A tryptophan on one of the helices is the landmark of this site, which spans helices and strands of a NIPSNAP family protein from Actinomycetes (the sequence may cover just one domain). The binder is a 120-residue nanobody. Every structure and binding effect here is computed rather than measured.

Target sequence: MFYEIRRENGFPGKGDDLARSMADQVIPVHEANGMTVLGSFRIPDEDAVVWIRRFTSVAEKVEILEAVHESAEWQGIEEAVAGVVKNSETTRLEALPGSALQ

Starting nanobody: QVQLQESGGGSVQAGGSLRLSCVASGSVSRIFLMDWYRQAPGKQRELVAGINIYGYTDYGDFVKGRFTISRDNAKNTVYLQMDSLKPEDTAVYYCAALPSLGSDPNDLYWGHGTQVTVSS

Backbone model:
Amino acid sequence: MFYEIRRENGFPGKGDDLARSMADQVIPVHEANGMTVLGSFRIPDEDAVVWIRRFTSVAEKVEILEAVHESAEWQGIEEAVAGVVKNSETTRLEALPGSALQ
Amino acid sequence: QVQLQESGGGSVQAGGSLRLSCVASGSVSRIFLMDWYRQAPGKQRELVAGINIYGYTDYGDFVKGRFTISRDNAKNTVYLQMDSLKPEDTAVYYCAALPSLGSDPNDLYWGHGTQVTVSS
């Protein structure tokens, strides 16, 4: 089991559009395809959103992302998302002993 | 699996121009984002320009309108037109590709790089 913190960096001035797209479209499509999303956050004063995901295995991550990318819902929103998300950063995390998230 | 091959590097006098190309091959039915990065000796690799499959672009601040990125989706090829070159632009230039919008950016595919040298 591992976690990811993912930062979506928006195009300049697109932070509000990015946050709306993430909350209303992107994250729900990922959850509908089986992704466990622990939280999502707007970074104040930046055009950026951070969200935290949990996977039981790399194989589960691959299956979920393939299902998302093949879904009609994702294909219907991809171009709009591509106009607000400039790039992304992902950091893999493993729980420390005693962490409330295991 | 994606393989990237850069071309168009070389030596040029300050104020000159070069055009870089990068062709993607392999399992490449669709590549969401294609980028150019550069790395000078002793420096960190930095983004020069990126373009996604829908034509949205991003440029590093140091570019200041001197470089233009474009792509031909049918050929899975990205181009970097580099004008008004300065000695500070001397670096190895790398092509990078991200297959899908939701892909892990740590899973970028990288080319082998092409040397650009700008003489004063």

Numbering runs sequentially along each chain, with no antibody scheme. Mutations are always in the binder, and each design is compared with the incumbent, the best so far.

At the start, the binder's CDR1 and CDR2 mostly face the target's helical stretch from E78 to G83. In CDR3, binder S100 rests on target H69, L101 lies against target V81 and that tryptophan, W74, and D104 pairs with target K61.

The Y54→W substitution in CDR2 sharply reduces predicted affinity. The tyrosine hydrogen-bonds to target E78 and lies across E78, E79 and A82, whereas the tryptophan design has no reliable docked pose. Tryptophan is aromatic too, but its larger ring and differently placed donor probably cannot reproduce that fit.

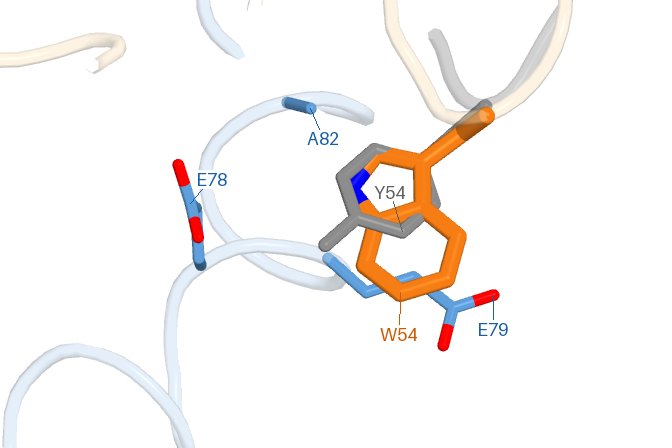
Y54→W beside target E78, E79 and A82, with the old side chain gray, the new one orange and target residues blue. Here and below, any dashes link polar atoms that lie close in one sampled model; the text counts only contacts that most of the models share.

A different change is made at the same position: Y54→K. The predicted outcome is a steep decline, again without a credible pose. Lysine looks sensible next to the target's E78 and E79, but a positive charge on a flexible chain seems a poor substitute for a flat ring with a hydroxyl.

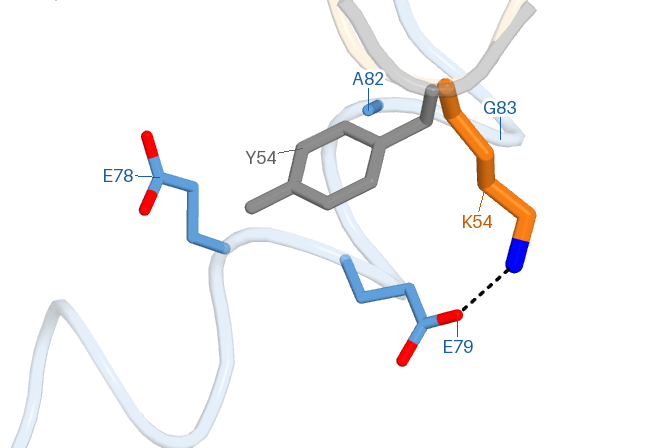
Y54→K with target E78, E79, A82 and G83.

With D104→T in CDR3, the modelled complex weakens. The aspartate forms a salt bridge with target K61 while sitting near the like-charged E4. Threonine removes both interactions and packs against target T90, and binder S100 loses touch with H69. The salt bridge is probably worth more than the repulsion costs.

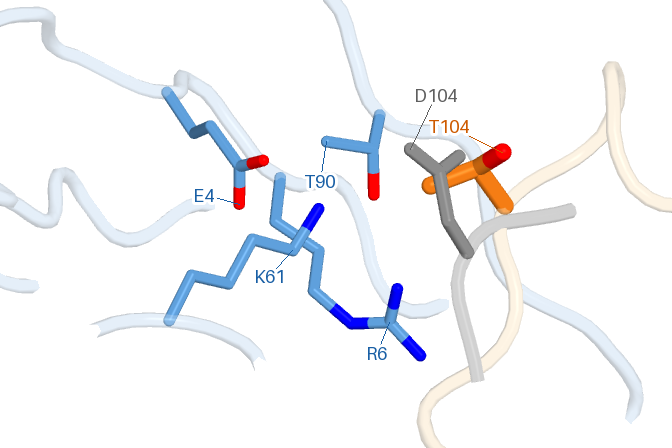
D104→T among target E4, R6, K61 and T90.

Checked in silico, R30→Q with F32→V looks like a major downgrade. In CDR1, R30 supplies a salt bridge to target E78 and F32 covers A82. With the charge gone and the ring replaced by a small branched group, the binder finds no dependable placement. Either mutation could be responsible.

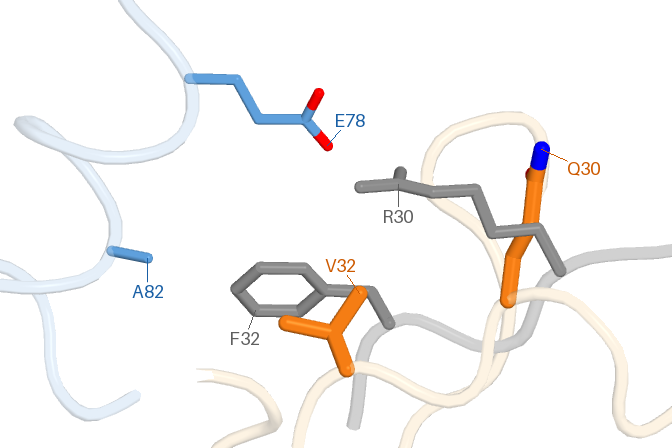
R30→Q and F32→V near target E78 and A82.

Y54→G, when placed in the incumbent, shifts predicted binding unfavorably. Glycine gives up the hydrogen bond to target E78 and only grazes E79 and A82. Binder R30, N52 and I53 pick up packing on target Q75, E78 and A82 respectively, while L101 loses V81. The loss is milder than with tryptophan or lysine, perhaps because an empty space lets the neighbors settle in.

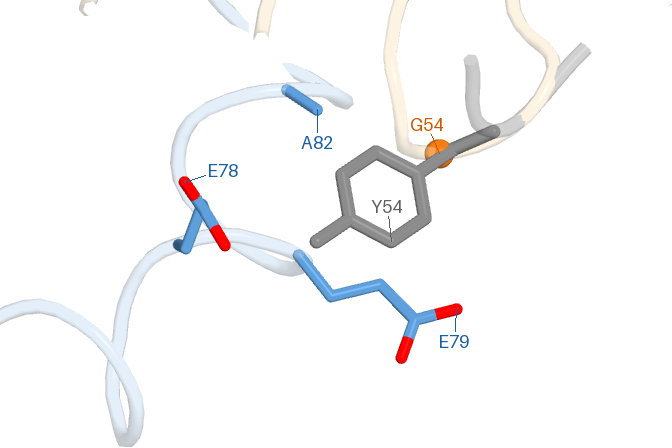
Y54→G facing target E78, E79 and A82.

Together, the R30→E and D104→Y substitutions greatly reduce expected affinity, and no convincing pose remains. Both starting salt bridges go at once: position 30 now carries the same charge as target E78, and a bulky neutral ring replaces the partner of target K61. How the damage divides between them is unknown.

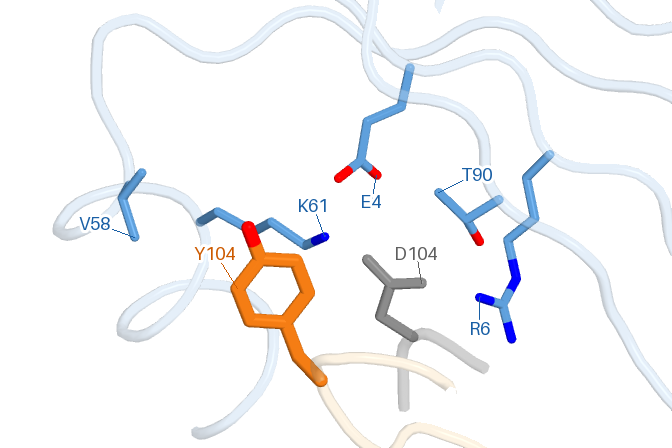
D104→Y with target E4, R6, V58, K61 and T90.

A change is made in CDR3: G102→Y. Predicted binding is essentially unchanged. The glycine only brushes target R6, L65 and H69, while tyrosine packs against H30, H69 and W74. There is evidently room for a side chain, though these new contacts bring no net benefit. The starting design remains the incumbent.

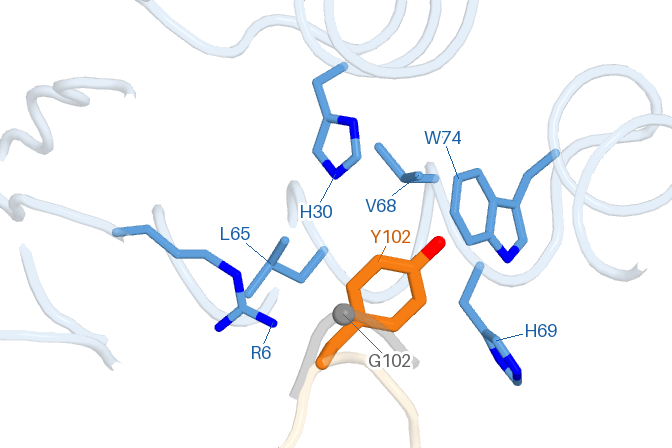
G102→Y among target R6, H30, L65, H69 and W74.

Owing to F32→N and Y54→H, the computed complex weakens severely and has no trustworthy pose. Both original rings lie on target A82, and Y54 also bonds to E78. Smaller, more polar replacements plausibly cover that helix surface poorly, although the pair cannot tell us which matters more.

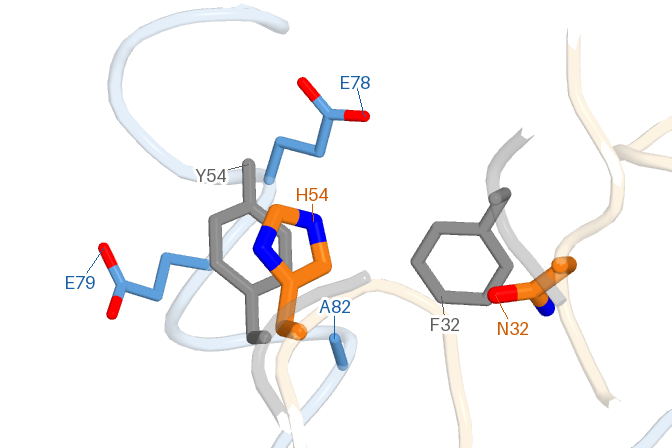
F32→N and Y54→H beside target E78, E79 and A82.

Modelled on its own, S100→L looks like an upgrade. This CDR3 position packs on target H69 before and after, but leucine offers the ring more nonpolar surface. Backbone hydrogen bonds also appear, from binder L101 to target H69 and from G102 to target R6, suggesting a better seated loop. This design becomes the incumbent.

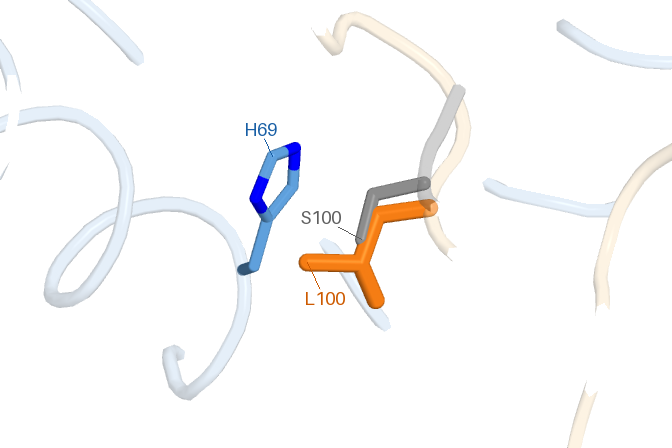
S100→L against target H69.

G102→T, added to the new incumbent, leaves predicted binding about where it was. Threonine hydrogen-bonds to target H69 and packs on H69 and W74. The glycine's backbone bond to target R6 goes, and binder L101 switches its own from H69 to R6. It looks like an even trade, and glycine stays.

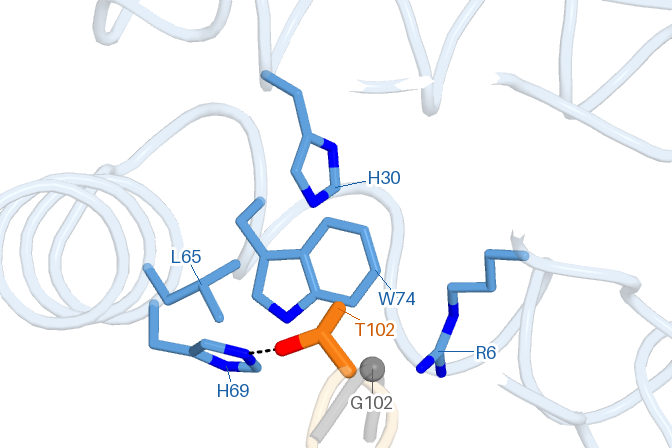
G102→T with target R6, H30, L65, H69 and W74.

The paired G102→M and L108→Q substitutions enhance predicted affinity. In place of glycine's backbone bond to target R6, methionine reaches E8, V26, H30, W74 and V85, a largely nonpolar and aromatic pocket suited to a flexible, greasy chain. Binder D104 gains packing on target T90, and N106 bonds to the T90 backbone. Position 108 has no persistent target contact as either residue, so methionine is the likelier contributor, though it is not isolated. Both mutations are carried forward.

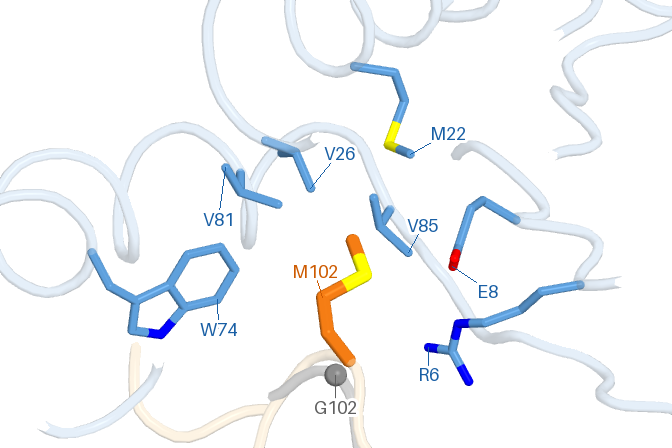
G102→M among target R6, E8, V26, W74 and V85.

Two changes are made in CDR2: Y54→S and D58→V. The computed outcome is a large decline, with no reliable docking. Serine keeps a hydroxyl but lacks the reach and ring that tyrosine brings to target E78, E79 and A82. Valine replaces an acid resting against target K86. The result fits the earlier sensitivity of position 54, but says little about D58 alone.

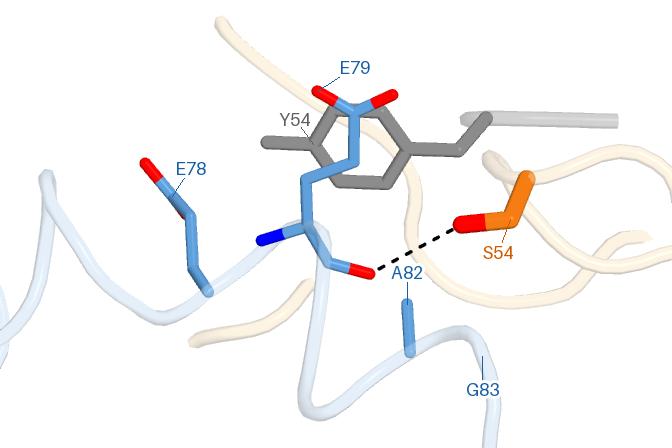
Y54→S near target E78, E79, A82 and G83.

With M102→R and P105→Y in CDR3, the predicted complex weakens. Arginine gives up methionine's pocket contacts and lies on target L65 and H69 instead, perhaps because a charge is hard to bury there. Position 105 trades target E89 for N87. Binder D58 gains a salt bridge to target K86, and L101 moves its backbone bond from H69 to R6, but these do not make up the loss, which could come from either mutation.

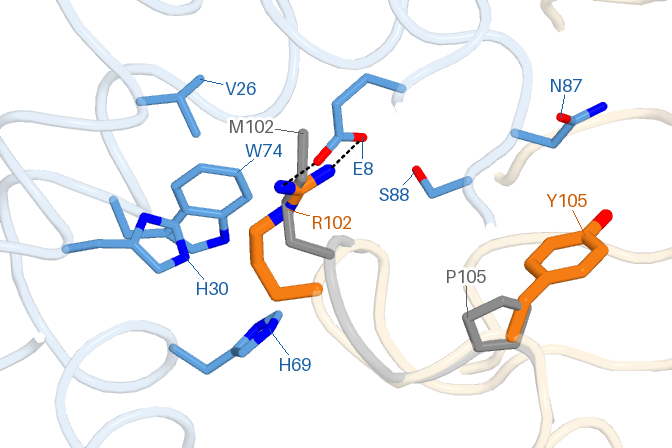
M102→R and P105→Y with target V26, H30, H69, W74, N87 and S88.

Run through the same calculation, S103→D in CDR3 looks like a step up. Both residues bond to target R6 through the backbone. Binder L101 switches its backbone bond from H69 to R6, while M102 loses target E8 and P105 loses E89. These contacts do not explain the gain. A negative charge in the neighborhood of R6 might help, but no salt bridge is seen. D103 joins the incumbent.

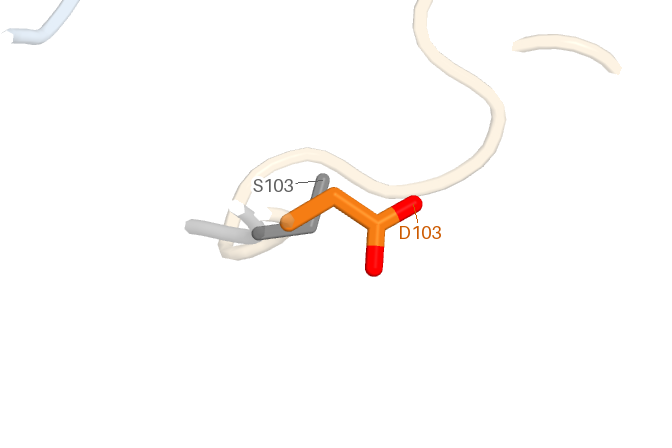
S103→D, with no target residue close enough to be drawn.

M102→F, introduced into that incumbent, shifts expected binding unfavorably. Methionine here touches target V26, H30, H69 and W74. Phenylalanine keeps all but H69, adds target R6, E8, M22, W51, V81 and V85, and makes backbone bonds to target R6 and R53. Around it, binder L101 trades R6 and A82 for H69 and V85, P105 loses S88, and F32 gains E78. The rigid ring may fill the pocket at the expense of the loop's fit, so more contact need not mean a better design.

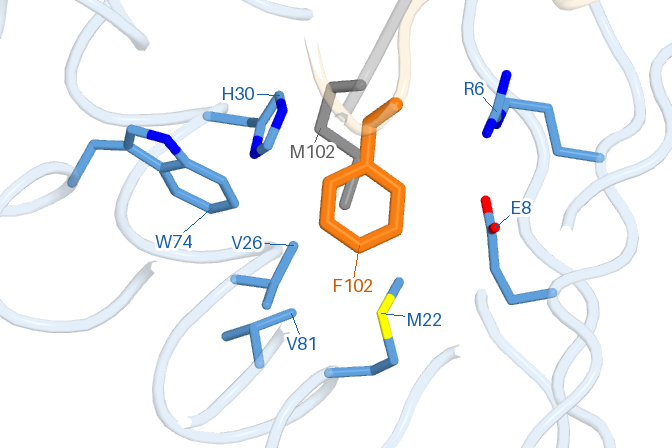
M102→F among target R6, E8, M22, V26, H30, W74 and V81.

The L100→S and M102→G reversions strongly reduce predicted affinity. Serine still meets target H69, but glycine leaves the pocket empty, merely skimming R6, L65 and H69, and binder L101 loses target A82. D103 and Q108 are still present, so they cannot make up for the missing pair of nonpolar side chains.

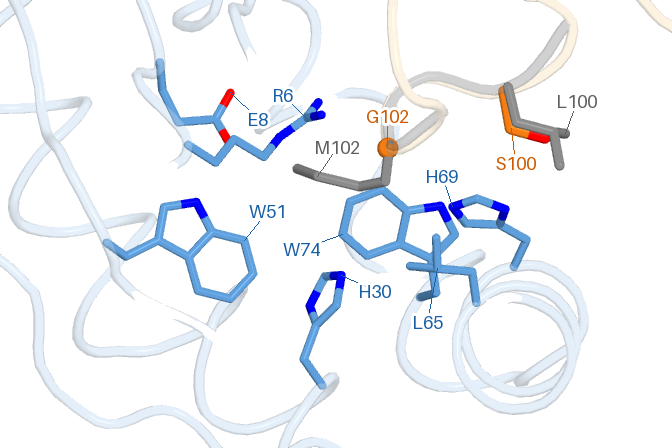
L100→S and M102→G with target R6, H30, L65, H69 and W74.

A change is made in CDR2: N52→T. The modelled outcome is a sharp decline. Asparagine hydrogen-bonds to the backbone of target A82, whereas threonine holds no lasting contact with the target. Although also polar, it is shorter and branched, and probably cannot reach the same backbone atom.

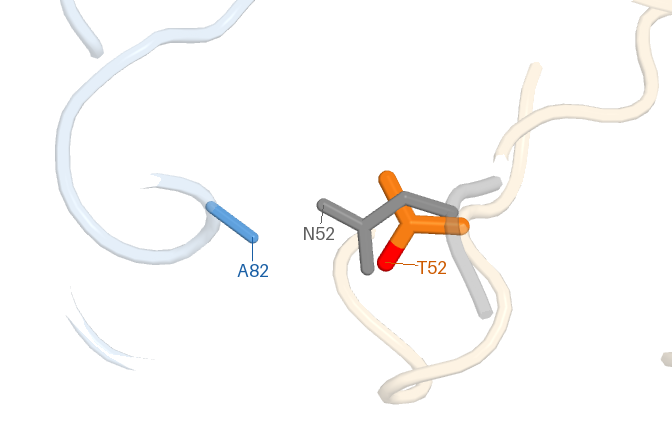
N52→T beside target A82.

The best design overall carries S100→L, G102→M, S103→D and L108→Q. It is predicted to bind far better than the starting nanobody, and its interface is modelled with confidence.

Final sequence: QVQLQESGGGSVQAGGSLRLSCVASGSVSRIFLMDWYRQAPGKQRELVAGINIYGYTDYGDFVKGRFTISRDNAKNTVYLQMDSLKPEDTAVYYCAALPLLMDDPNDQYWGHGTQVTVSS

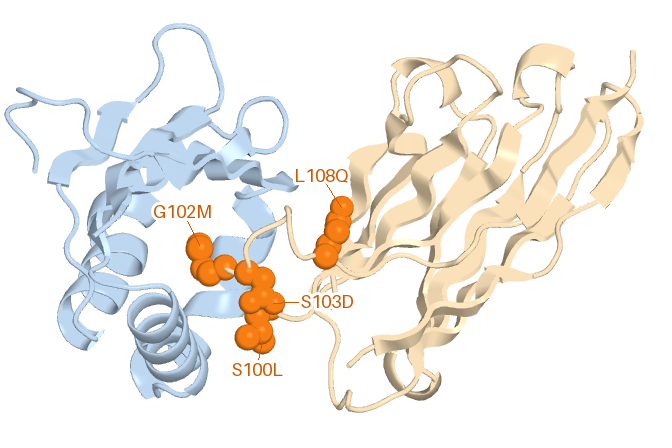
The whole final complex, with the target pale blue, the binder pale orange and the side chains that differ from the start as orange spheres.

Against the target helix bearing E78 and A82, the predictions favor keeping what the binder starts with. Position 54 wants tyrosine, whose ring covers the helix while it bonds to E78, and position 52 wants asparagine to reach the A82 backbone. R30 and F32 also look worth keeping, as a positive partner for E78 and a ring over A82, though they are only changed alongside other mutations.

In CDR3, the predictions favor leucine at 100 against target H69, and a flexible nonpolar methionine at 102 among V26, H30 and W74, with the untested L101 lying on W74 and V81 between them. Aspartate is preferred at 103, for reasons the contacts leave open, and at 104, where it pairs with target K61. Q108 has no demonstrated role.

The things to avoid are replacing Y54, shortening N52, removing the salt-bridging charges, and stripping the side chains at 100 and 102 back to serine and glycine. At 102, threonine and tyrosine offer no predicted gain over glycine, phenylalanine falls short of methionine, and arginine is suspect.